# Antibody substitutions against an HPr family phosphocarrier protein

Target, an HPr family phosphocarrier protein from Candidatus Poseidoniia: MAVENLVTVTNPVGLHARPVAQIVELARSLEVVITINKGETVGHGHSTLSMLAMGVVTGDEVVVRATGKDAEIAVQEVLAVLTSREPS

Starting antibody Fv, numbered sequentially along each chain: VH: EVQLVESGGGLVQPGGSLRLSCVASGFTFKKYNMNWVRQAPGKGLEWLSYIGLIPSIKYYADSVKGRFTISRDNAKNSMYLQMNSLRAEDTAVYYCVRMDILFSSSGVPFALVSWGQGTLVTVSS VL: DIVMTQSPLSLPVTPGEPASISCRSSQSLLQGKHNFLDWYLQKPGQSPQLLIYLASNRASGVPDRFSGSGSGTDFTLKISRVEAEDVGVYYCMQILPPYTFGQGTRLEIK

This is the structural model for those sequences.
Amino acid sequence: MAVENLVTVTNPVGLHARPVAQIVELARSLEVVITINKGETVGHGHSTLSMLAMGVVTGDEVVVRATGKDAEIAVQEVLAVLTSREPS
Amino acid sequence: EVQLVESGGGLVQPGGSLRLSCVASGFTFKKYNMNWVRQAPGKGLEWLSYIGLIPSIKYYADSVKGRFTISRDNAKNSMYLQMNSLRAEDTAVYYCVRMDILFSSSGVPFALVSWGQGTLVTVSS
Amino acid sequence: DIVMTQSPLSLPVTPGEPASISCRSSQSLLQGKHNFLDWYLQKPGQSPQLLIYLASNRASGVPDRFSGSGSGTDFTLKISRVEAEDVGVYYCMQILPPYTFGQGTRLEIK
């Protein structure tokens, strides 16, 4: 089963090293495969380099997708990271 | 059935510290993000803090940032709130709240559905 | 933090009459197609209960006399015919971290 949400990135640092590290740690902690899409550009949740290379900045729209046993809670946590108005 | 039981409230002097605990049962604790919410006597609700599924995902309200620290111990099905530098305005009932996912198939949101009974903290000279 | 402002703060109503509560946020709550705004009711002596999620969806078990509407920064909760059991304090809450409640609206039977 796949879960997905369209989201506007409001994190003030965008998809920078710290949010990326949080998403990678999350993906490795759960039974899930996470991807983030900005148009045709794809970032893979287990790959720091892949996600940093997307160049996602504050104000961008992205699609968060997850598959697996923990897909729903994974999307929830990624949404919290991306929509936070403060760097964590 | 979901149960959340807060403890650790009491009377404390301004500038003091207190540690609240929340023990969870009836669900897989490590799979849920958790929150603290307080309500001062006769006042409204104030969200305080969120702890996610991994330790690095934490958020705080400005009113408590730098003074309060949220943590969890999944082996003990427990969440904690370490409160330092307490002030009279921190006097409130403190609630442990589970963030529930409302739908399973569409990536739809979550809400504060499961609340504990609360523990009273009084900060007074 | 995003500021949530409710109006009115006190709402005396006659049973059987409609009621309307406004909630305004300092920043847009629209994310994709969804507004990240919930409504809660705290009845006297009880924990808060969810009424409306994502601005307009009734939670399970909530009577259809409750409805939510609005988008972006302006939101409304309506009760089509107030009943005695509706007494309590109504809160809007935005759920983009850090989360914020509105001040609450006390609904009373006059």
């Amino acid at each position: 089963m796949a879960v997905e949400n369209l989201v506007t990135v409001t994190n003030p640092v965008g998809l920078h090293a710290r949010p990326v590290a949080q998403i990678v740690e999350l993906a490795r902690s759960l039974e899930v495969v996470i991807t983030i899409n900005k148009g045709e550009t794809v970032g893979h949740g287990h790959s720091t380099l892949s996600m940093l290379a997307m160049g996602v900045v504050t104000g961008d729209e992205v699609v968060v997708r997850a598959t697996g046993k923990d897909a729903e809670i994974a999307v929830q946590e990624v949404l919290a990271v991306l929509t936070s108005r403060e760097p964590s | 059935e979901v149960q959340l039981v807060e403890s650790g409230g009491g009377l404390v002097q301004p500038g003091g510290s207190l540690r609240l605990s929340c023990v969870a049962s009836g669900f897989t604790f490590k799979k849920y993000n958790m929150n603290w919410v307080r309500q001062a006597p006769g006042k409204g609700l104030e969200w305080l803090s969120y702890i996610g599924l991994i330790p690095s995902i934490k958020y705080y309200a400005d009113s408590v940032k730098g003074r309060f620290t949220i943590s969890r111990d999944n082996a003990k099905n427990s969440m904690y709130l370490q409160m330092n530098s307490l002030r009279a305005e921190d006097t409130a009932v403190y609630y442990c709240v589970r963030m529930d996912i409302l739908f399973s198939s569409s990536g739809v949101p979550f809400a504060l559905v499961s609340w504990g009974q609360g523990t009273l903290v009084t900060v007074s000279s | 933090d995003i500021v949530m402002t409710q109006s009115p703060l006190s709402l005396p109503v006659t049973p059987g009459e409609p009621a309307s509560i406004s909630c305004r946020s300092s920043q847009s709550l629209l994310q994709g197609k969804h507004n990240f705004l919930d409504w809660y009711l705290q009845k006297p002596g009880q924990s808060p209960q969810l009424l409306i999620y994502l601005a307009s969806n009734r939670a399970s078990g909530v009577p259809d006399r409750f409805s939510g509407s609005g988008s972006g920064t302006d939101f409304t909760l309506k009760i089509s015919r107030v009943e005695a059991e509706d007494v309590g304090v109504y809160y809007c809450m935005q759920i983009l971290p850090p989360y914020t409640f509105g001040q609450g609206t006390r609904l009373e039977i006059k």

All structures and binding outcomes here are computed predictions, and none has been tested by experiment.

## The heavy-chain loops and the target helices

Trial 1. Does VH Lys31Val/Ile57Met/Ser106Thr help or hurt the starting design, our first reference?

Prediction: It hurts. In CDR-H1, VH Lys31 forms a salt bridge with target Asp70, whereas the uncharged valine only grazes target Ile73. In CDR-H2, Met57 keeps isoleucine's packing on target Val81 but trades Gln22 for Glu77. VH position 106 makes no lasting contact with either side chain. The lost charge pair is a plausible cause, though it is not tested alone.

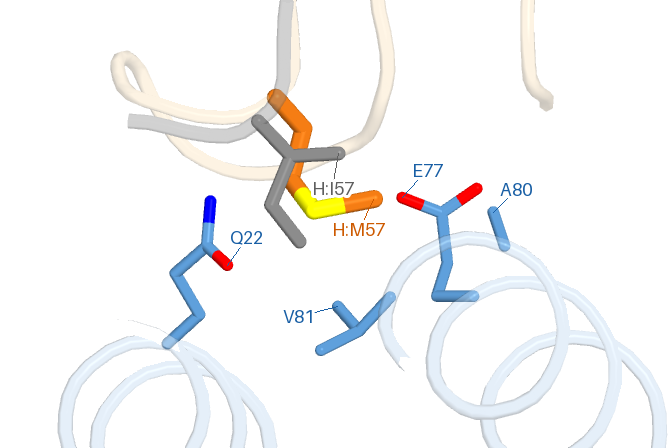
VH Ile57Met beside target Gln22, Glu77, Ala80 and Val81, with the old side chain gray, the new one orange and target residues blue. Each close-up shows one of several predicted models, with close polar atoms joined by dashes; the text counts only contacts that most of the models share.

Trial 2. Should VH Ser56His/Ile101Val bind the target worse than the reference?

Prediction: Yes, worse than the reference. VH His56 keeps serine's hydrogen bond to target Glu25, but its backbone bonds to Ser88 instead of Gln22. In CDR-H3, the shorter Val101 still packs on target Glu72 but no longer reaches Ile73. Either change could loosen the hold on the helices.

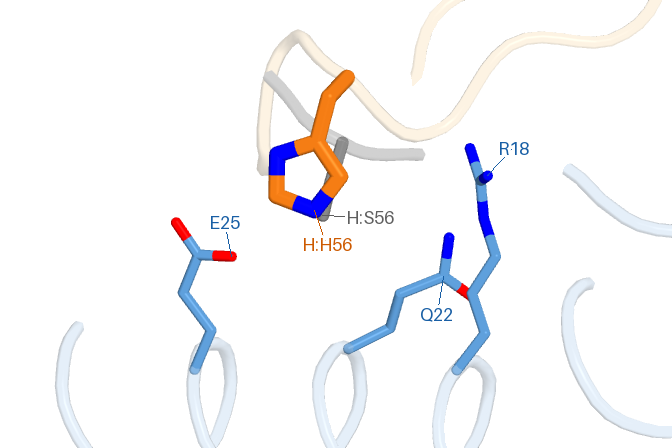
VH Ser56His with target Arg18, Gln22 and Glu25.

## The light chain and the edges of the site

Trial 3. True or false: VH Gly107Trp with VL Gly32Asp/Pro97Tyr would cost the binder some of its binding.

Prediction: True, much binding is lost. Replacing the glycines adds contacts: VH Trp107 rests on target Asn5, and VL Asp32 lies along Leu6 to Thr8, hydrogen bonding to Thr8. However, the aspartate also sits near the like-charged target Glu61. In CDR-L3, Tyr97 keeps proline's packing on target Ala80 and Ser84 but loses the backbone hydrogen bond with Arg85. Repulsion and an altered loop shape may outweigh the added contacts.

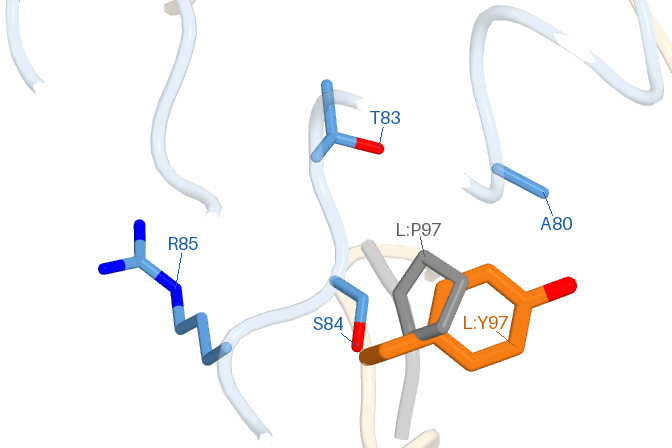
VL Pro97Tyr with target Ala80, Thr83, Ser84 and Arg85.

Trial 4. What is the binding outcome of VH Ile54His/Pro55His with VL Gln27Tyr?

Prediction: A reduction. VH Ile54 packs on target Gln22, Glu25 and Leu26, while the more polar histidine keeps only Glu25. VH His55 loses proline's faint contact with that glutamate. In CDR-L1, Tyr27 packs on target Thr10 and Arg85 but gives up glutamine's hydrogen bond to the arginine. An aliphatic side chain probably suits the Leu26 patch better than histidine does.

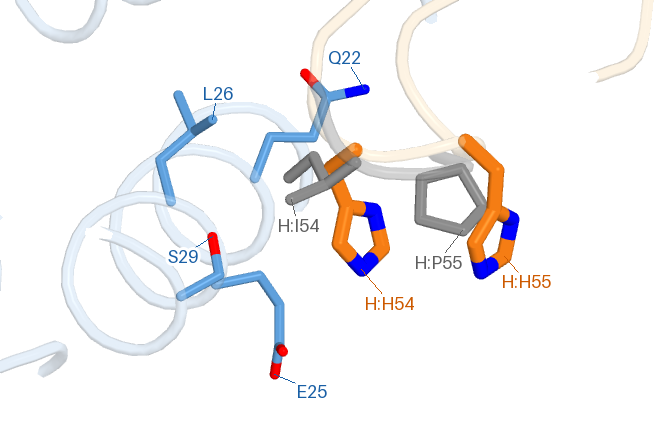
VH Ile54His/Pro55His with target Gln22, Glu25, Leu26 and Ser29.

## CDR-H2 and the CDR3 loops

Trial 5. Indicate whether VH Tyr50Ser/Tyr59Leu with VL Pro98Leu raises, lowers or preserves binding.

Prediction: It lowers binding sharply, and no reliable complex emerges. In the reference, VH Tyr50 hydrogen bonds to target Glu77, VH Tyr59 bonds to the Ala80 backbone and packs on Ser84 and Ser88, and VL Pro98 rests on Glu86. Serine has much less reach than tyrosine and leucine lacks its hydroxyl, so both bonds are probably forfeited.

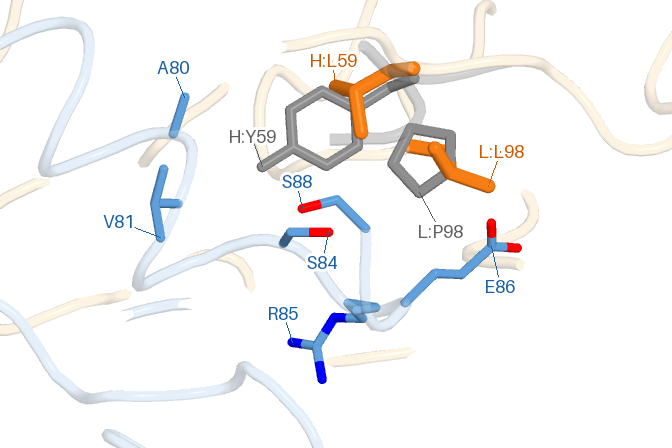
VH Tyr59Leu and VL Pro98Leu, laid onto the reference pose, with target Ala80, Val81, Ser84, Arg85, Glu86 and Ser88.

Trial 6. Characterise the binding outcome of VH Leu53Pro/Lys58Ile/Phe110Asn.

Prediction: Improved binding, and this variant becomes the reference. VH Pro53 keeps leucine's packing on target Ile73 and Glu77 but loses Leu26, Leu30 and a backbone bond to Glu77. VH Ile58 and VL Pro97 gain backbone hydrogen bonds to target Ser88 and Ser84, respectively. VH Asn110 packs on target Gln76 as phenylalanine did. Proline may stiffen CDR-H2 usefully, but the contacts do not single out a cause.

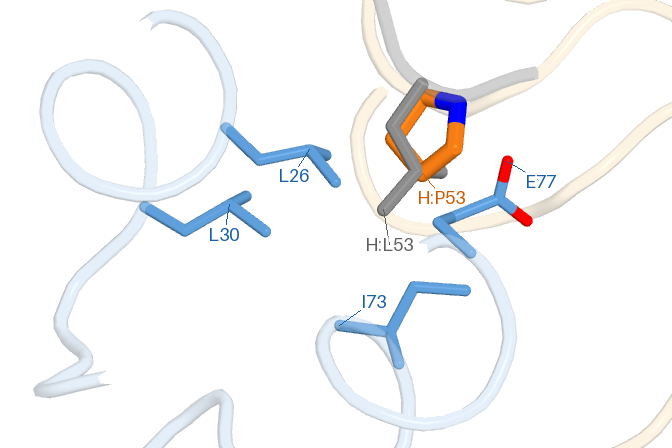
VH Leu53Pro with target Leu26, Leu30, Ile73 and Glu77.

Trial 7. Does VH Pro53Ser with VL Leu96Gln/Pro98Leu help or hurt?

Prediction: It hurts badly, leaving the binder's placement uncertain. The substitutions remove VH Pro53 from target Ile73 and Glu77, VL Pro98 from Glu86, and VL Leu96 from its slight contact with Thr83 and Arg85. Losing two prolines could relax two binding loops at once. VL Pro98Leu also appears in trial 5, which makes it a suspect.

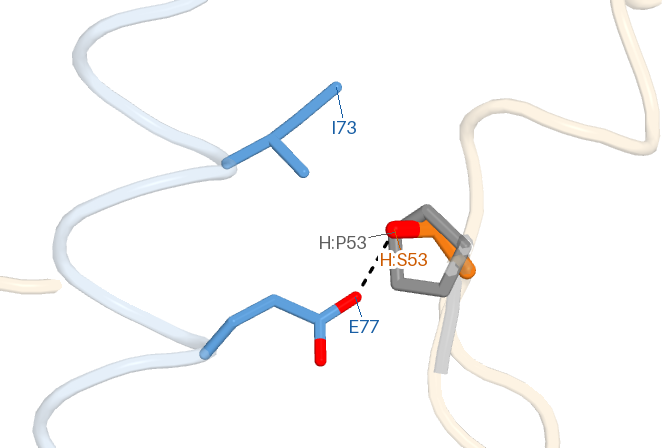
VH Pro53Ser with target Ile73 and Glu77.

Trial 8. Should we expect VH Tyr50Arg/Asn110Phe with VL Pro97Asp to bind worse than the reference?

Prediction: Yes, far worse, with no dependable binding arrangement. In the reference, VH Tyr50 contacts target Glu77 and Ala80, and VH Asn110 packs on Gln76. VL Pro97 packs on target Ala80 and makes backbone bonds to Ser84 and Arg85. Aspartate there would put a charge against a small nonpolar side chain and free the loop's backbone, a possible source of the loss.

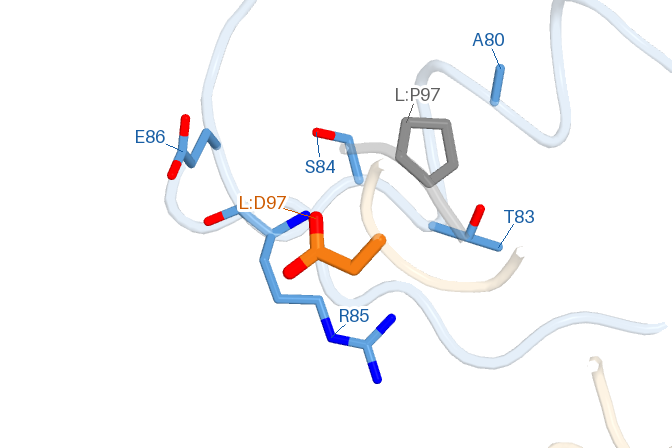
VL Pro97Asp, laid onto the reference pose, with target Ala80, Thr83, Ser84, Arg85 and Glu86.

## Contacts along the helices and the target's tail

Trial 9. True or false: VH Ser56Thr/Ile101Met with VL Gln27Leu would weaken binding.

Prediction: False; binding is retained at about the same level, and the reference stays. VH Thr56 preserves serine's bonds to target Gln22, Glu25 and Ser88, as suits another small hydroxyl side chain. VH Met101 covers target Glu72, Ile73 and Gln76 just as isoleucine does. VL Leu27 replaces a hydrogen bond to target Arg85 with packing, suggesting that this bond is dispensable.

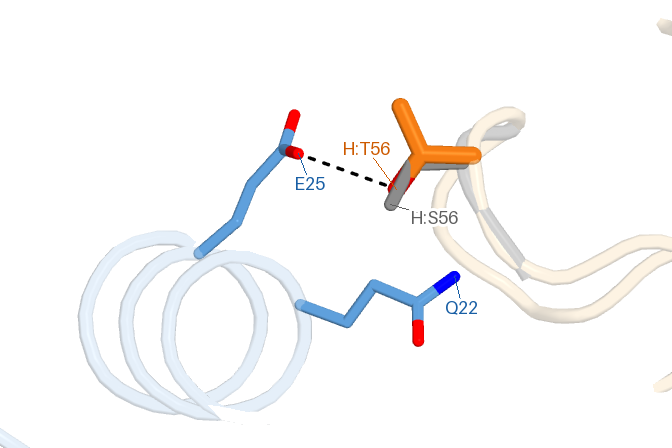
VH Ser56Thr with target Gln22 and Glu25.

Trial 10. How does binding respond to VH Tyr50Ile/Pro53Arg/Ile54Leu?

Prediction: A large reduction. VH Ile50 cannot hydrogen bond to target Glu77 and makes no lasting contact. VH Arg53 only brushes target Leu30 and Ile73, nonpolar neighbours ill suited to its charge. VH Leu54 retains the packing on target Glu25 and Leu26, so the other two substitutions look more responsible. VH Lys31 and Tyr59 also lose their bonds to target Asp70 and Ala80.

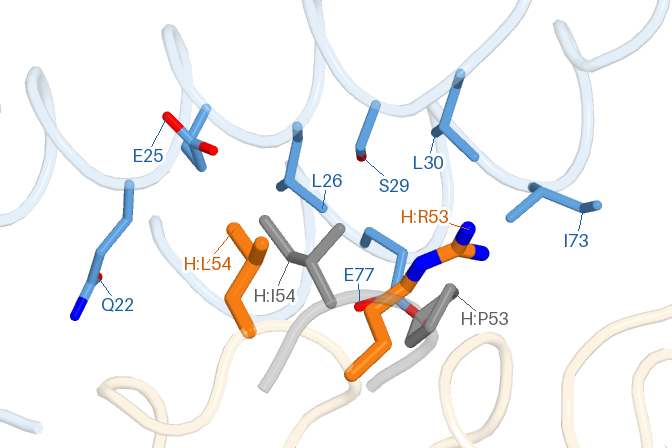
VH Pro53Arg/Ile54Leu with target Gln22, Glu25, Leu26, Ser29, Leu30, Ile73 and Glu77.

Trial 11. Does VH Tyr59His/Val108Met raise, lower or preserve binding?

Prediction: It lowers binding greatly, and the complex cannot be modelled with confidence. Histidine is aromatic but may be too short to reproduce the bond from VH Tyr59 to the target Ala80 backbone. In CDR-H3, Val108 packs on target Val3, Glu72 and Val75, where the longer methionine might fit poorly.

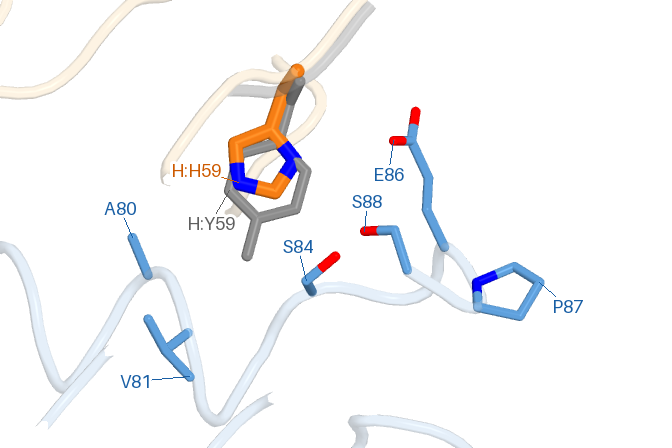
VH Tyr59His, laid onto the reference pose, with target Ala80, Val81, Ser84, Glu86, Pro87 and Ser88.

Trial 12. Characterise the effect of VH Pro53Leu/Asn110Ile on binding.

Prediction: Impaired binding. VH Leu53 recovers its packing on target Leu26 and Leu30 and its backbone bond to Glu77, while VH Ile110 still packs on Gln76. However, the backbone bonds from VH Ile58 to target Ser88 and from VL Pro97 to Ser84 disappear. Those losses, or the removal of a polar residue beside Gln76, may offset the fuller contact at position 53.

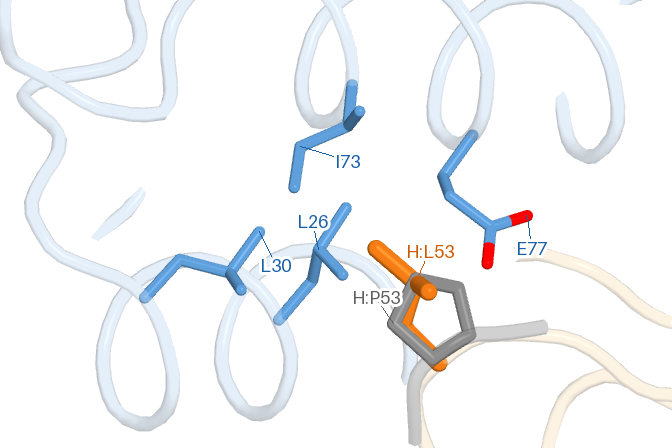
VH Pro53Leu with target Leu26, Leu30, Ile73 and Glu77.

Trial 13. Does VH Tyr59Thr with VL Gln31Met/Pro98Ile help or hurt?

Prediction: It hurts severely, and no credible complex forms. VH Thr59 has a hydroxyl but probably lacks the reach to bond to target Ala80. VL Gln31 packs on target Thr8 and Thr83 and bonds to the Thr8 backbone, a polar role that methionine is ill equipped to fill. VL Ile98 removes the proline against target Glu86. Any of the three could contribute.

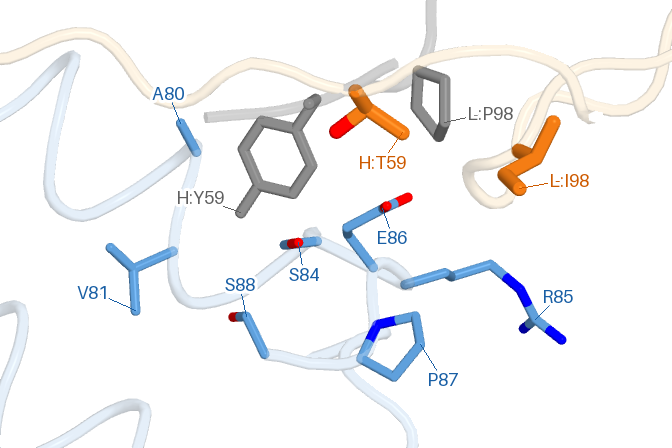
VH Tyr59Thr and VL Pro98Ile, laid onto the reference pose, with target Ala80, Val81 and Ser84 through Ser88.

## Around target Glu77 and Leu26

Trial 14. Should VH Tyr50Arg/Ile54Val bind worse than the reference?

Prediction: No, it should bind better, and it becomes the reference. VH Arg50 turns tyrosine's hydrogen bond with target Glu77 into a salt bridge. The smaller VH Val54 leaves target Glu25 and Leu26 and touches Ser29. The charge pair is the likelier source of the gain, which suggests that the loss in trial 8 owes more to the substitutions accompanying Arg50.

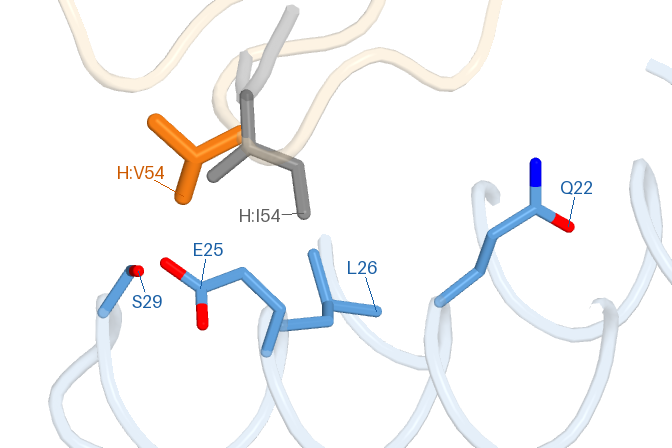
VH Ile54Val with target Gln22, Glu25, Leu26 and Ser29.

Trial 15. True or false: VH Val54Ile/Val108Thr/Leu112Lys would cost some binding.

Prediction: False; it gains binding and becomes the reference. VH Ile54 returns from target Ser29 to Glu25 and Leu26, and VH Lys31 and Tyr32 now pack on Ile73. VH Val108 only grazes target Asn5 beforehand, and neither Thr108 nor Lys112 makes a lasting contact. Restored packing is the most direct explanation, although the two CDR-H3 changes could act through loop shape.

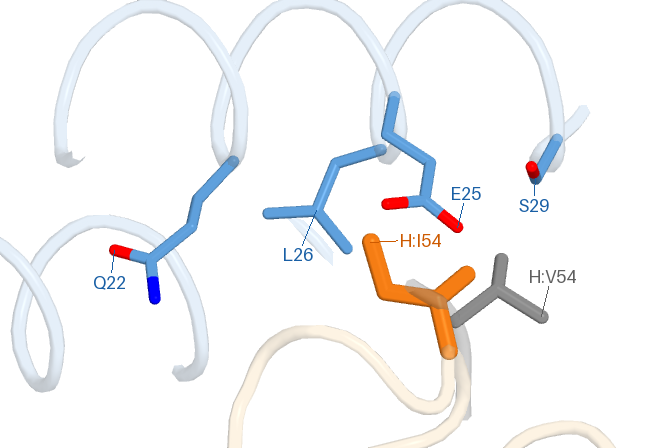
VH Val54Ile with target Gln22, Glu25, Leu26 and Ser29.

Trial 16. What is the binding outcome of VH Arg50Tyr/Gly52Leu with VL Leu96Lys?

Prediction: A steep reduction, with no trustworthy placement on the target. The VH Arg50 salt bridge to target Glu77 is removed, but earlier references accommodate tyrosine there, so suspicion falls on the other changes. VH Gly52 lies just beside target Glu77, where leucine may find no room. VL Lys96 puts a charge where leucine packs on target Thr83.

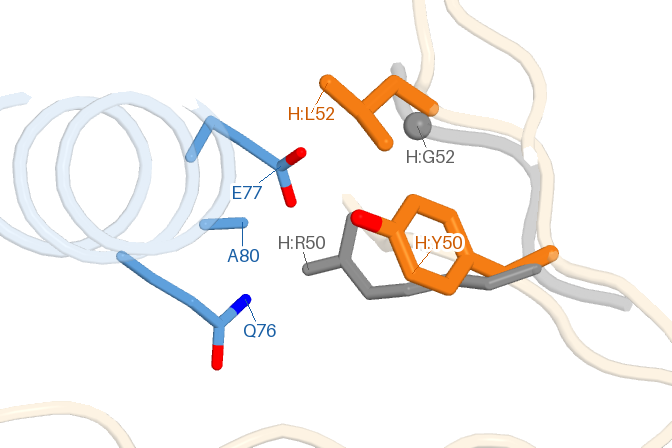
VH Arg50Tyr/Gly52Leu, laid onto the reference pose, with target Gln76, Glu77 and Ala80.

Trial 17. Indicate whether VH Arg50Tyr/Pro53Leu raises, lowers or preserves binding.

Prediction: It roughly preserves binding, and the reference stays. VH Tyr50 exchanges the salt bridge with target Glu77 for a hydrogen bond. Where proline packs only on Glu77, VH Leu53 packs on target Leu26, Leu30 and Ile73 and makes a backbone bond to Glu77. VH Lys31 and Tyr32 leave target Ile73. Gains and losses appear to balance, so neither Arg50 nor Pro53 looks indispensable.

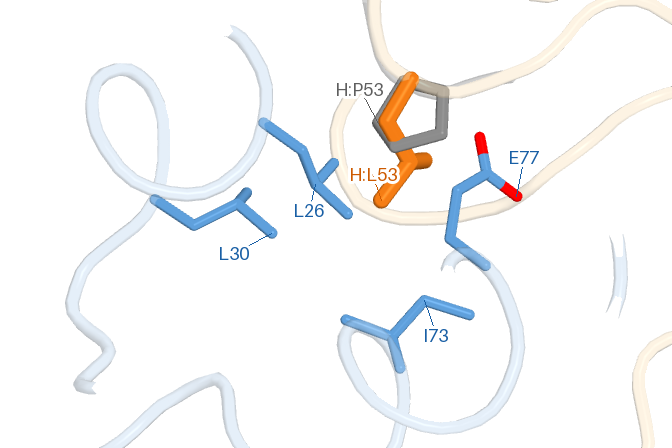
VH Pro53Leu with target Leu26, Leu30, Ile73 and Glu77.

## What the target wants from a binder

The best design is that of trial 15, predicted to bind far better than the start through a confidently modelled interface. It carries VH Tyr50Arg/Leu53Pro/Lys58Ile/Val108Thr/Phe110Asn/Leu112Lys and an unchanged VL.

Its sequence: VH: EVQLVESGGGLVQPGGSLRLSCVASGFTFKKYNMNWVRQAPGKGLEWLSRIGPIPSIIYYADSVKGRFTISRDNAKNSMYLQMNSLRAEDTAVYYCVRMDILFSSSGTPNAKVSWGQGTLVTVSS VL: DIVMTQSPLSLPVTPGEPASISCRSSQSLLQGKHNFLDWYLQKPGQSPQLLIYLASNRASGVPDRFSGSGSGTDFTLKISRVEAEDVGVYYCMQILPPYTFGQGTRLEIK

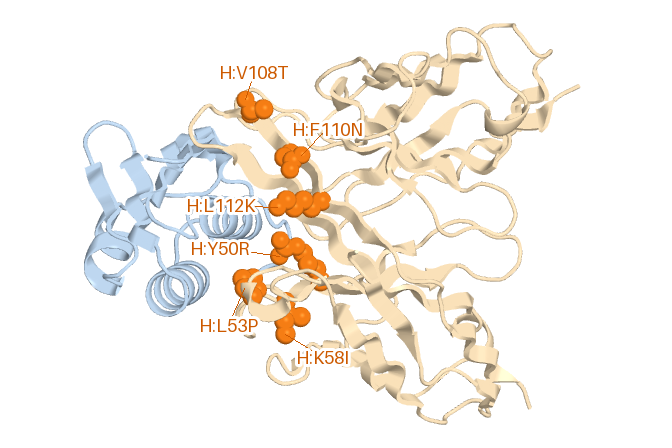
The whole final complex, with the target pale blue, the binder pale orange and side chains that differ from the start as orange spheres.

The predictions favor a binder whose CDR-H2 lies across the target helices bearing Leu26 and Glu77. VH position 50 needs a long hydrogen bond donor for target Glu77, either arginine or tyrosine. Proline or leucine suits VH 53, depending on the other residues present. Isoleucine at VH 54 covers target Leu26, and serine or threonine at VH 56 bonds to Glu25. Nearby, VH Lys31 pairs with target Asp70, and isoleucine or methionine serves at VH 101.

Toward the target's tail, the predictions favor keeping VH Tyr59 against the Ala80 backbone, and VL Pro97 and Pro98 along Ser84 to Glu86. Every variant that replaces one of these three fares far worse, though always with other substitutions present.

With the same caution, they argue against short or nonpolar residues at VH 50, bulk at VH 52, serine or arginine at VH 53, histidine at VH 54 or 56, polar replacements for VL Leu96, and an acid near target Glu61. Added contacts alone do not ensure better predicted binding, and complementary charge and preserved backbone hydrogen bonds appear to be better guides.